**Supplementary Note: Stepwise sequence changes in a nanobody modelled against a restriction endonuclease subunit S**

The target was a restriction endonuclease subunit S from Bacillota, possibly one domain of the full protein. S subunits give type I restriction-modification enzymes their DNA sequence specificity. The structures and the binding effects described here were all computed, not measured, and experiments might show something different.

Target sequence: MKLTWEQRKLGDVLEEFSNKSTVEDEYTVLSSTNTGMEFRDGRVSGTSNLGYKIIEIDDLVLSPQNLWLGNININNLEKGLVSPSYKTFKLRNIDKEFFRPQLRTKKMLELYKQASVQGASVVRRNLDMDLFEQIELNIPMIEEQAKIGEYFLRLFQVLCKHKKLI

The binder was a nanobody of 116 residues. Residues are numbered sequentially along each chain, not by an antibody scheme.

Starting binder sequence: EVQLVESGGGLVQAGGSLRLSCAASGSSIEDYIVGWYRQAPGKQRVVVASINPQGKIYYSNSVKGRFTISRDNAKNTVYLQMNSLKPEDTAVYYCWLGNAFGVSYWGQGTQVTVSS

In silico complex, binder last:
């Protein structure tokens, strides 16, 4: 029997966690942006990173204030620290390479915007976690997810290779 | 197949210098975050220096002022000039290419050993 794509909620594939560091400068500080994960330069004198969240490679990081602008990434840099202002999640029962290209599609950005509320006196939106967790994805079985993920990675590799012709 | 080949590692006295090279083949480096990572025994692999596609450079605090990352897009090669080396710099150094689409390539690593 061939398995079909099923709708699943983000709350079913993301498990929120908060693993706070108790050691100053325990790991490299990272930032999530709307274009990817970055190494954070800019040690500010007198600033502490105690209580920053420890994340691993393949953990998902998002900014609740900036999610609707696309500030959501799966960490591909290194085990590191992120500001407590981010929300951090483990992926569960979803292939990271299948999921990564879908994080910032037009459809997903609109859904994040609908799950975010604007304060009366501010221009920025704040994520409603209950609405976020109810967002639905159309997901095949994990083995097919892996094949689709490999296809996307191969496609990006081919596009980069073509820049070297001639 | 993208391949990264590091060279330039070795044994050096404290205070000495080494220059690492990473020659890439099979893809252009200019569209990647390119970086040098190192792994000391028993520790995680961590970034030492990187350049993103827009030319923004990052250095870890432990090497800032002593190490210089550079790239030569025409030669498809990334460099790490390591000056004022300390025993704490002893590690396997890895070249890495990556991007926000999940593409990631590692070199085989080159050993740098700094004797006191």
């Amino acid at each position: 029997m061939k398995l079909t794509w099923e709708q699943r909620k983000l709350g079913d594939v993301l498990e929120e966690f908060s693993n706070k560091s108790t050691v100053e400068d325990e790991y490299t500080v990272l930032s999530s942006t709307n274009t990817g994960m970055e190494f954070r330069d800019g040690r500010v004198s007198g600033t502490s990173n105690l209580g920053y969240k420890i994340i691993e490679i393949d953990d998902l990081v998002l900014s609740p204030q900036n999610l609707w602008l696309g500030n959501i990434n799966i960490n591909n840099l290194e085990k590191g620290l992120v500001s407590p202002s981010y929300k951090t999640f483990k992926l569960r029962n979803i292939d990271k390479e299948f999921f990564r290209p879908q994080l910032r599609t037009k459809k997903m950005l609109e859904l994040y915007k609908q799950a975010s509320v604007q304060g009366a006196s501010v221009v920025r939106r704040n994520l409603d976690m209950d609405l976020f967790e109810q967002i639905e994805l159309n997901i095949p079985m994990i083995e097919e997810q892996a094949k689709i993920g490999e296809y996307f990675l191969r496609l990006f590799q081919v596009l980069c290779k073509h820049k070297k012709l001639i | 197949e993208v391949q990264l080949v590091e060279s330039g590692g070795g044994l050096v006295q404290a205070g000495g210098s080494l220059r690492l090279s990473c020659a890439a083949s099979g893809s252009s480096i200019e569209d990647y975050i390119v970086g040098w990572y190192r792994q000391a025994p028993g520790k995680q692999r961590v970034v030492v220096a990187s350049i993103n596609p827009q030319g923004k450079i990052y250095y870890s605090n432990s090497v800032k002022g002593r190490f210089t990352i550079s790239r030569d897009n025409a030669k498809n090669t990334v460099y790490l000039q390591m000056n004022s080396l300390k025993p704490e710099d002893t590690a396997v150094y890895y070249c890495w290419l990556g991007n926000a689409f999940g593409v990631s390539y590692w070199g085989q690593g080159t050993q740098v050993t700094v004797s006191s």

The site on the target combined several surfaces. A strand carried Met37, Glu38 and Phe39, and a nearby loop carried Asn76, Leu77 and Glu78. Helical residues included Arg100 and Pro101, and a further helical stretch ran from Leu153 through Phe156, Gln157 and Cys160 to Lys161 and Lys163. The site therefore offered greasy patches, exposed backbone and a cluster of positive charge. In the starting model, the binder's Val47, Ser50 and Tyr58 lay against target Phe39, its Trp96 covered Leu77, and its Phe101 and Val103 reached Phe156 and Gln157. Binder Lys56 and Asp31 formed salt bridges with target Glu38 and Lys163.

Each step below was compared with the working design, meaning the best binder reached by that point.

Step 1. The change was Ala100Ser, in CDR3. The Ala100Ser variant of the starting binder was predicted to keep its affinity, and the working design stayed as it was. Ala100 had only grazed target Thr35, Gly36 and Arg100. Ser100 placed a side-chain hydrogen bond on the backbone of Thr35. The contacts do not show why this extra bond brought no predicted benefit.

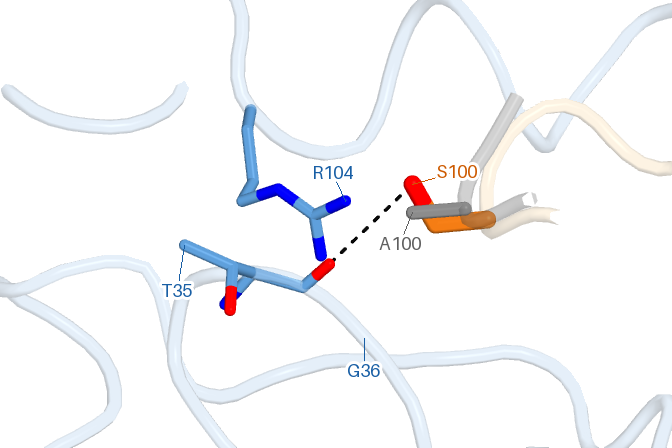
Close-up of Ala100Ser with target residues Thr35, Gly36 and Arg104; the old side chain is gray, the new one orange and the target's residues blue. The close-ups each come from a single predicted structure, whose polar contacts are dashed; the text goes by what most predictions agree on, which may be fewer bonds.

Step 2. Two changes were made together, Gly26Phe in CDR1 and Tyr58His in CDR2. As a result of Gly26Phe/Tyr58His, affinity toward the target was predicted to be gained, and both changes were carried forward. Phe26 made light contact with target Cys160, Lys161 and Lys164, where Gly26 had only brushed Lys161. His58 stayed against Phe39 but gave up Tyr58's contacts with Arg40 and Asp41. Elsewhere, binder Val103 gained packing on Phe156, while Ser28, Gln44 and Tyr105 each lost a contact. The added aromatic surface at position 26 may have helped, but the pair cannot be separated here.

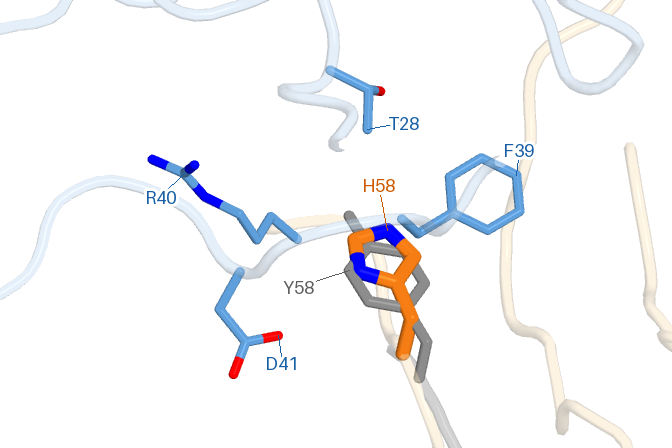
Close-up of Tyr58His with target residues Thr28, Phe39, Arg40 and Asp41.

Step 3. The change was Ile33Gln, in CDR1. Introduced into this binder, Ile33Gln was predicted to be an improvement for binding, and it was carried forward. Ile33 had sat lightly near target Met37 and Leu77. The side chain of Gln33 instead hydrogen-bonded to the backbone of Met37, which probably suited the exposed strand better than a purely greasy group. The modelled pose also shifted. Binder Val2 gained a backbone hydrogen bond to Gln157 and packing on it, and Phe26 now packed firmly on Cys160. The salt bridge from Lys56 to Glu38 was lost, as was a backbone hydrogen bond from Asn99 to Asn76.

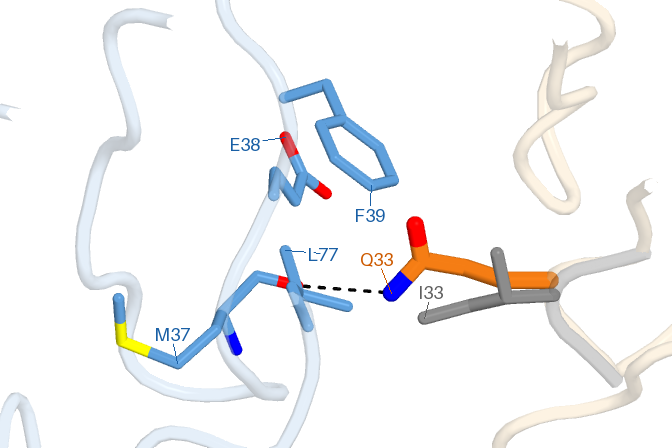
Close-up of Ile33Gln with target residues Met37, Glu38, Phe39 and Leu77.

Step 4. Two changes were made together, Ile57Arg in CDR2 and Ser104Trp in CDR3. The Ile57Arg/Ser104Trp variant was predicted to lose affinity by a wide margin, and the working design was kept. Arg57 touched target Asp41 as slightly as Ile57 had. Trp104 packed on Leu77 but gave up Ser104's hydrogen bond to Asn76, an exchange of a polar contact for a greasy one. The pose shifted again: Val2 lost its contacts with Gln157 and Phe26 its packing on Cys160, while Asp31 regained a salt bridge with Lys163. Which change did the harm is unresolved.

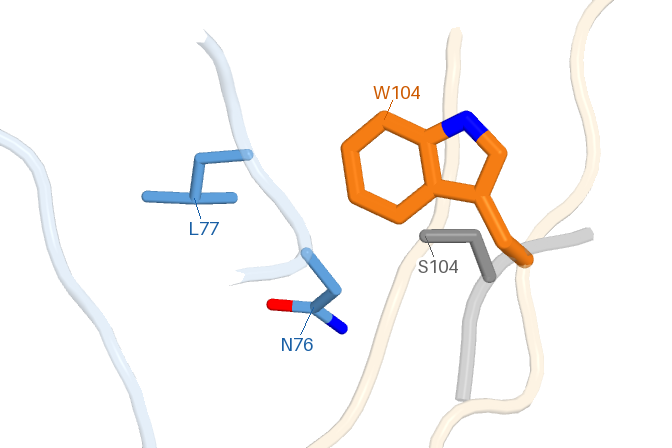
Close-up of Ser104Trp with target residues Asn76 and Leu77.

Step 5. Two changes were made together, Phe26Gly and His58Tyr, which restored the starting residues at both positions. As a result of Phe26Gly/His58Tyr, a large share of affinity toward the target was predicted to be lost, and neither change was kept. Gly26 no longer packed on Cys160, as expected from the loss of an aromatic side chain. Tyr58 held Phe39 and added Arg40. Lys56 recovered its salt bridge with Glu38, but Val2 lost its hydrogen bond to Gln157 and Ser27 lost both of its hydrogen bonds with Cys160. The step did not divide the loss between the two positions.

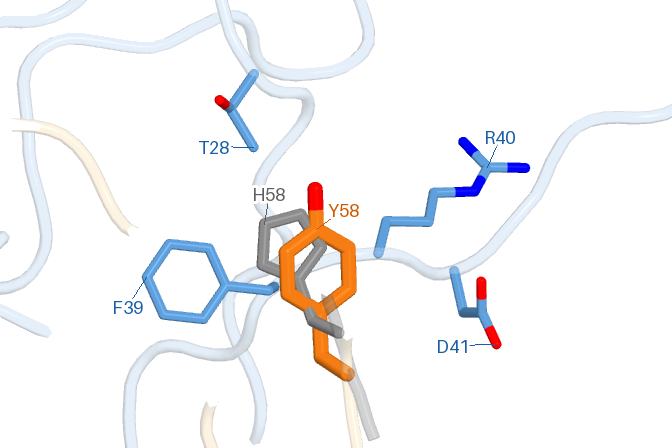
Close-up of His58Tyr with target residues Thr28, Phe39, Arg40 and Asp41.

Step 6. The change was Ser104Asn, in CDR3. Introduced into this binder, Ser104Asn was predicted to be an improvement for binding, and it was carried forward. Ser104 had made one hydrogen bond to target Asn76. The side chain of Asn104 kept a bond to that residue, added another to its backbone and packed against it. A slightly longer polar side chain probably matched this polar loop residue more fully. Binder Trp96 also gained packing on Phe39, and Phe101 on Pro101.

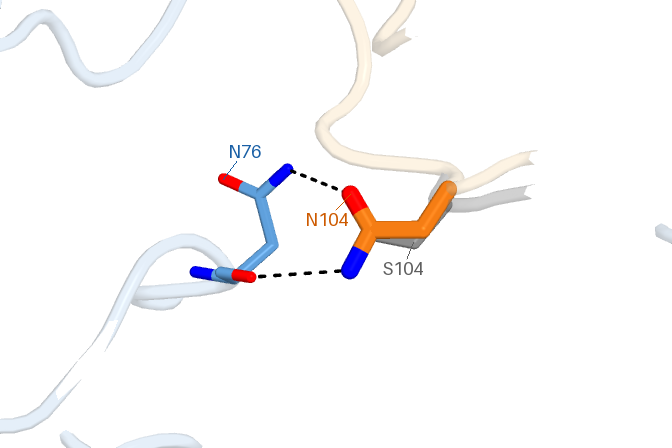
Close-up of Ser104Asn with target residue Asn76.

Step 7. Two changes were made together, Ser27Ile in CDR1 and Phe101Thr in CDR3. The Ser27Ile/Phe101Thr variant was predicted to lose affinity, and the working design was unchanged. Ser27 had made two hydrogen bonds to the backbone of Cys160, one from its own backbone and one from its side chain; Ile27 had no steady contact with the target. Thr101 gave up Phe101's packing on Pro101 and Phe156 for contacts with Arg100. Losing polar contact at one site and aromatic surface at the other may both have mattered, but their shares are unknown.

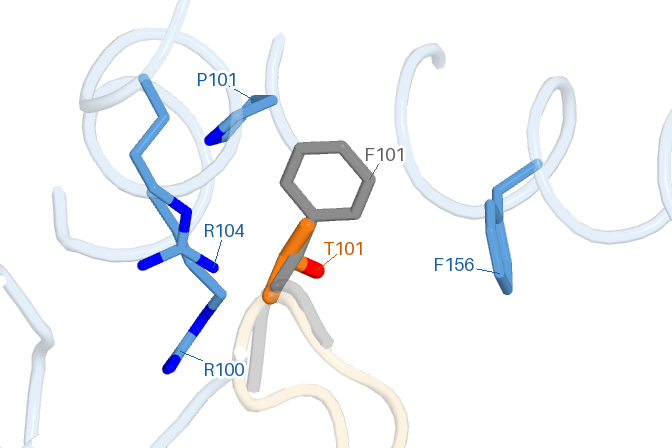
Close-up of Phe101Thr with target residues Arg100, Pro101, Arg104 and Phe156.

Step 8. The change was Tyr32Ala, in CDR1. As a result of Tyr32Ala, affinity toward the target was predicted to be lost, and the change was not kept. Tyr32 had touched Cys160 only lightly, and Ala32 had no steady contact at all. Val2 and Phe26 also lost their contacts with Cys160, and Val2 its hydrogen bond to Gln157. The loss of side-chain bulk may have loosened this end of the interface.

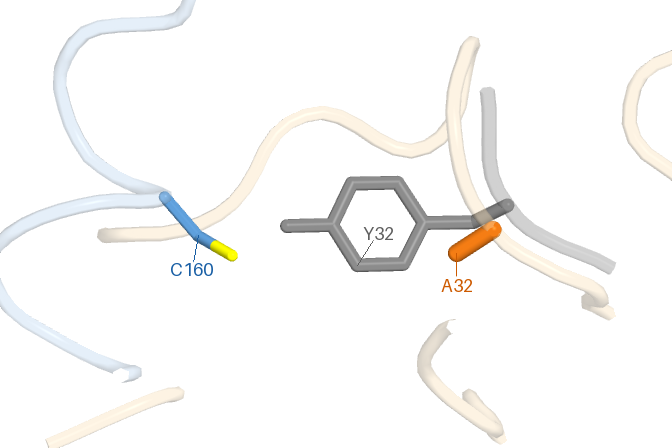
Close-up of Tyr32Ala with target residue Cys160.

Step 9. The change was Tyr32Leu, at the same position. Introduced into this binder, Tyr32Leu was predicted to be a neutral change for binding, and the working design kept its tyrosine. Leu32 made slight contact with Leu165 in place of Cys160. Val2 lost its packing on Cys160, while Ser27 gained a hydrogen bond to the backbone of Lys163 and Tyr105 packed on Cys160. Set beside alanine, this result suggests that greasy bulk matters here more than an aromatic ring.

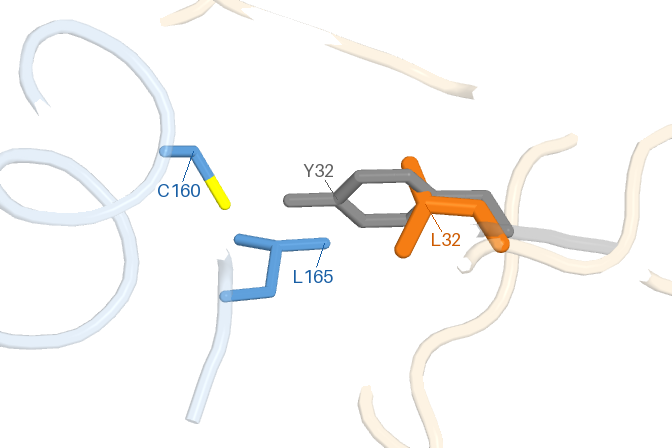
Close-up of Tyr32Leu with target residues Cys160 and Leu165.

Step 10. The change was Gln33Arg, in CDR1. The Gln33Arg variant was predicted to lose affinity heavily, and glutamine was retained. Gln33 had bonded to the backbone of Met37 and packed on Glu38. Arg33 formed a salt bridge with Glu38 and lay against Phe39, but the bond to Met37 was gone. Val2 lost its contacts with Gln157 and Cys160, and Ser27 lost its backbone-to-backbone bond with Cys160. The new charge pair evidently did not repay these losses in the model, perhaps because the larger side chain fitted less well.

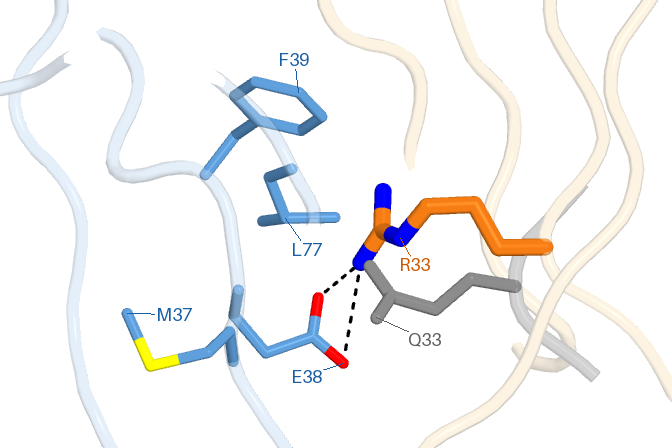
Close-up of Gln33Arg with target residues Met37, Glu38, Phe39 and Leu77.

Step 11. Two changes were made together, Ser28Asp in CDR1 and Val103Leu in CDR3. As a result of Ser28Asp/Val103Leu, affinity toward the target was predicted to be lost, and neither change was kept. Asp28 merely grazed Lys163, as Ser28 had, without forming a salt bridge. Leu103 held Leu153 and Phe156 and added Arg100. Ser27 lost both hydrogen bonds with Cys160, and Phe101 its packing on Pro101. Those losses fit the result, but they cannot be assigned to either change.

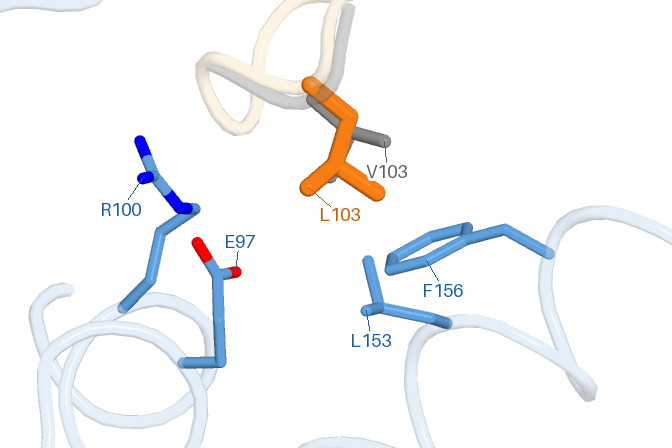
Close-up of Val103Leu with target residues Glu97, Arg100, Leu153 and Phe156.

Step 12. The change was Ser27Asp, in CDR1. Introduced into this binder, Ser27Asp was predicted to be a neutral change for binding, and the working design kept its serine. Asp27 retained the backbone-to-backbone bond with Cys160 and lost the one made by the serine side chain, but it packed on Lys161. That new contact may have offset the lost bond.

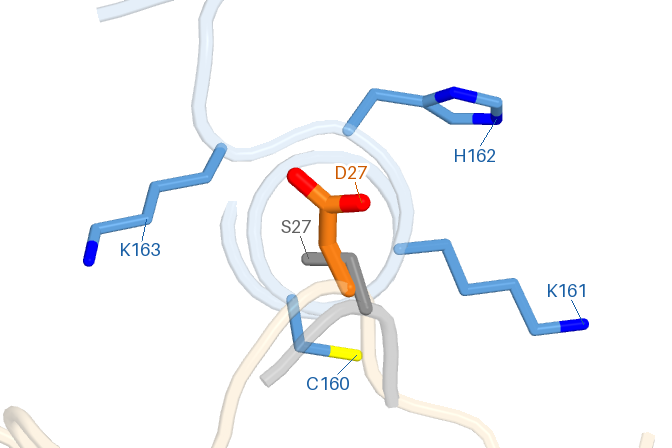
Close-up of Ser27Asp with target residues Cys160, Lys161, His162 and Lys163.

Step 13. The change was Ser27Ala, again at position 27. The Ser27Ala variant was predicted to lose affinity, and serine stayed in place. Ala27 made neither of the hydrogen bonds with Cys160 and only skimmed that residue. Phe26 lost its packing on Cys160 and Phe101 its packing on Pro101, although Tyr32 moved onto Cys160. The missing polar group on alanine is a likely contributor.

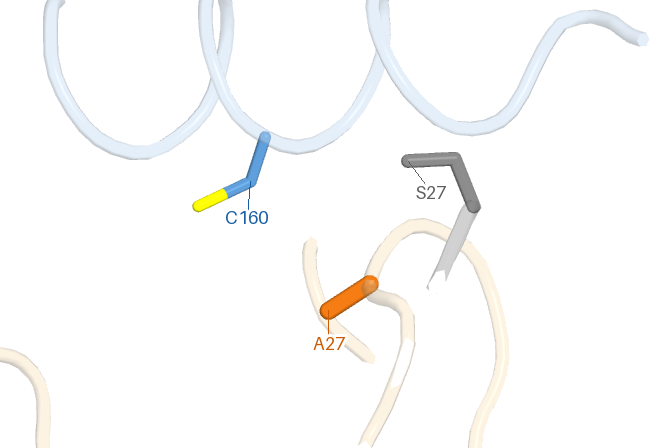
Close-up of Ser27Ala with target residue Cys160, the old binder laid onto the new pose.

Step 14. Two changes were made together, Asn104Arg and Tyr105Phe, both in CDR3. As a result of Asn104Arg/Tyr105Phe, affinity toward the target was predicted to be lost by a large amount, and neither change was kept. Arg104 still bonded to the backbone of Asn76 and packed on it, but made one hydrogen bond fewer to that residue. Phe105 remained against Gln157. Val2 and Phe26 lost their contacts with Gln157 and Cys160. A long, charged side chain may suit the Asn76 loop poorly, though the pairing leaves this uncertain.

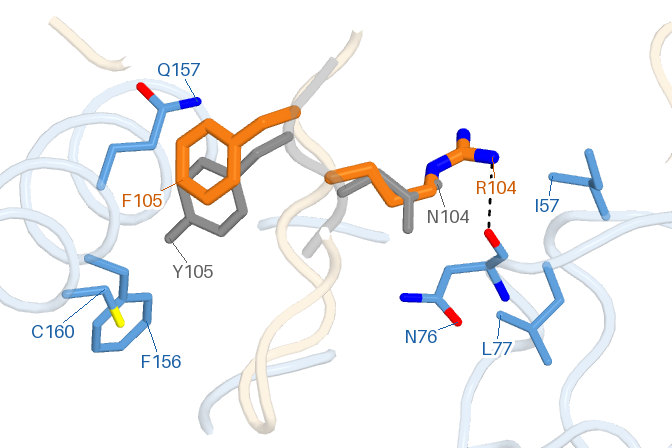
Close-up of Asn104Arg/Tyr105Phe with target residues Ile57, Asn76, Leu77, Phe156, Gln157 and Cys160.

Step 15. Two changes were made together, Ser28Arg in CDR1 and Ser50Phe in CDR2. Introduced into this binder, Ser28Arg/Ser50Phe was predicted to be a severe setback for binding, and the working design was kept. Arg28 packed on Lys164, placing like charges together, which was probably unfavorable. Phe50 covered both Phe39 and Leu77, where Ser50 had covered only Phe39. New hydrogen bonds appeared from Gln33 and Asn99 to Asn76 and from Tyr105 to Gln157, yet Val2 and Phe26 lost theirs and their packing at the helix. The separate effects remain unknown.

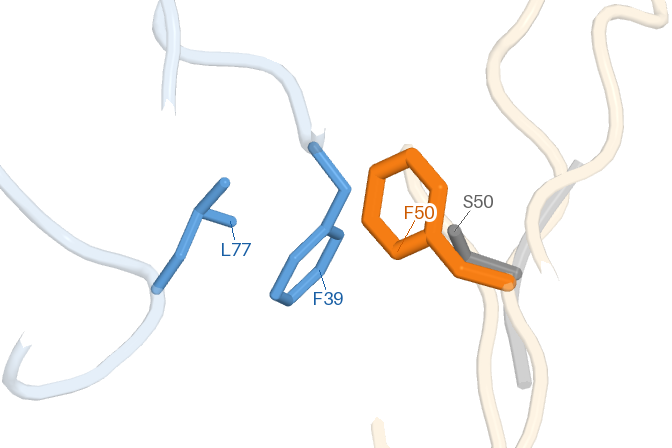
Close-up of Ser50Phe with target residues Phe39 and Leu77.

Step 16. The change was His58Tyr alone, in CDR2. The His58Tyr variant was predicted to lose much of its affinity, and histidine was retained. Tyr58 kept Phe39 and added Arg40 and Asp41, while Lys56 regained its salt bridge with Glu38. Local contacts therefore do not explain the loss. At the far end, however, Val2 lost its hydrogen bond to Gln157, and both Val2 and Phe26 left Cys160.

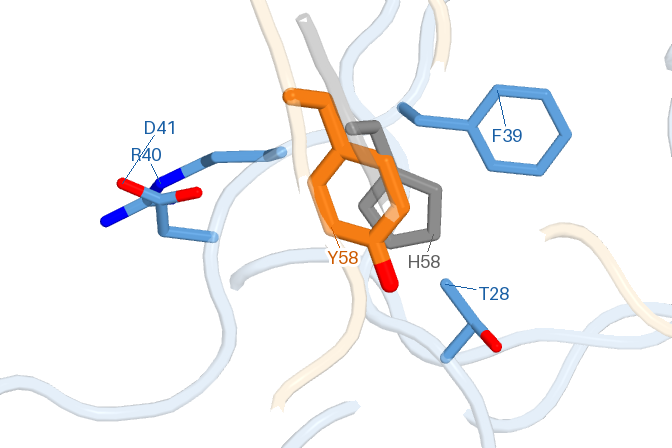
Close-up of His58Tyr with target residues Thr28, Phe39, Arg40 and Asp41.

Step 17. The change was Ser27Asn, in CDR1. As a result of Ser27Asn, affinity toward the target was predicted to be neither gained nor lost, and serine was kept. Asn27 preserved the backbone-to-backbone bond with Cys160 and packed on Lys161, just as aspartate had. Since asparagine is uncharged, a negative charge does not seem to be needed here.

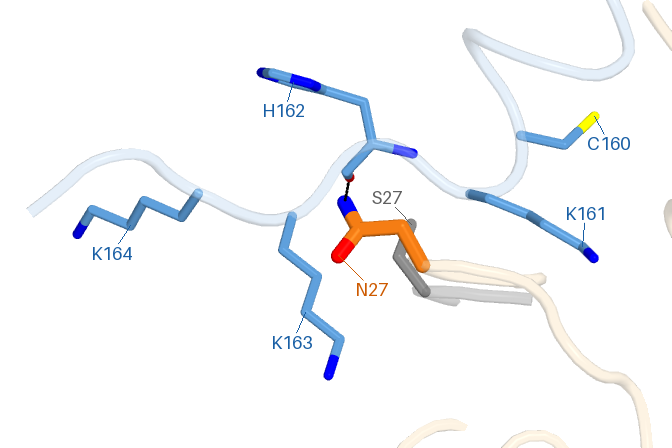
Close-up of Ser27Asn with target residues Cys160, Lys161, His162, Lys163 and Lys164.

The best design overall was the one reached at step 6, carrying Gly26Phe/Ile33Gln/Tyr58His/Ser104Asn. It was predicted to bind far better than the starting binder, with a confidently modelled interface.

Final binder sequence: EVQLVESGGGLVQAGGSLRLSCAASFSSIEDYQVGWYRQAPGKQRVVVASINPQGKIHYSNSVKGRFTISRDNAKNTVYLQMNSLKPEDTAVYYCWLGNAFGVNYWGQGTQVTVSS

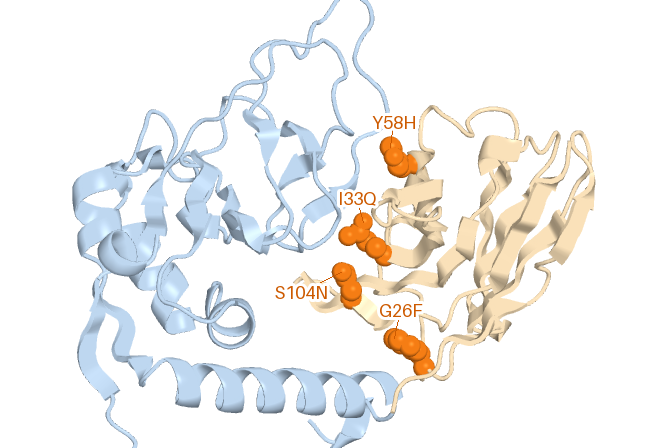
The whole final complex, with the target pale blue, the binder pale orange and the side chains that differ from the start shown as orange spheres.

What the target wants from a binder, as far as these predictions go, is a polar side chain of moderate size at two points. At position 33, glutamine, reaching the backbone of Met37, was favored over both isoleucine and arginine. At position 104, asparagine, bonding to Asn76, was favored over serine; tryptophan and arginine fared badly, but only alongside other changes. Position 27 favored serine, aspartate or asparagine, all of which kept the backbone bond with Cys160, over alanine. Position 32 tolerated leucine in place of tyrosine, but not alanine.

Histidine was clearly favored over tyrosine at position 58. Phenylalanine at position 26 packed on Cys160 in the best design, but its own contribution was never isolated. Around it, Val2 on Gln157 and Cys160, Phe101 and Val103 on Phe156, and Trp96 on Phe39 and Leu77 supplied the greasy contact.

The predictions advise against chasing a salt bridge to Glu38: designs that gained one, through Lys56 or Arg33, fared much worse. They also favor checking that any change leaves the contacts of Val2, Phe26 and Ser27 with the Gln157 to Cys160 stretch intact, since every variant predicted to be worse than the final design had lost some of them.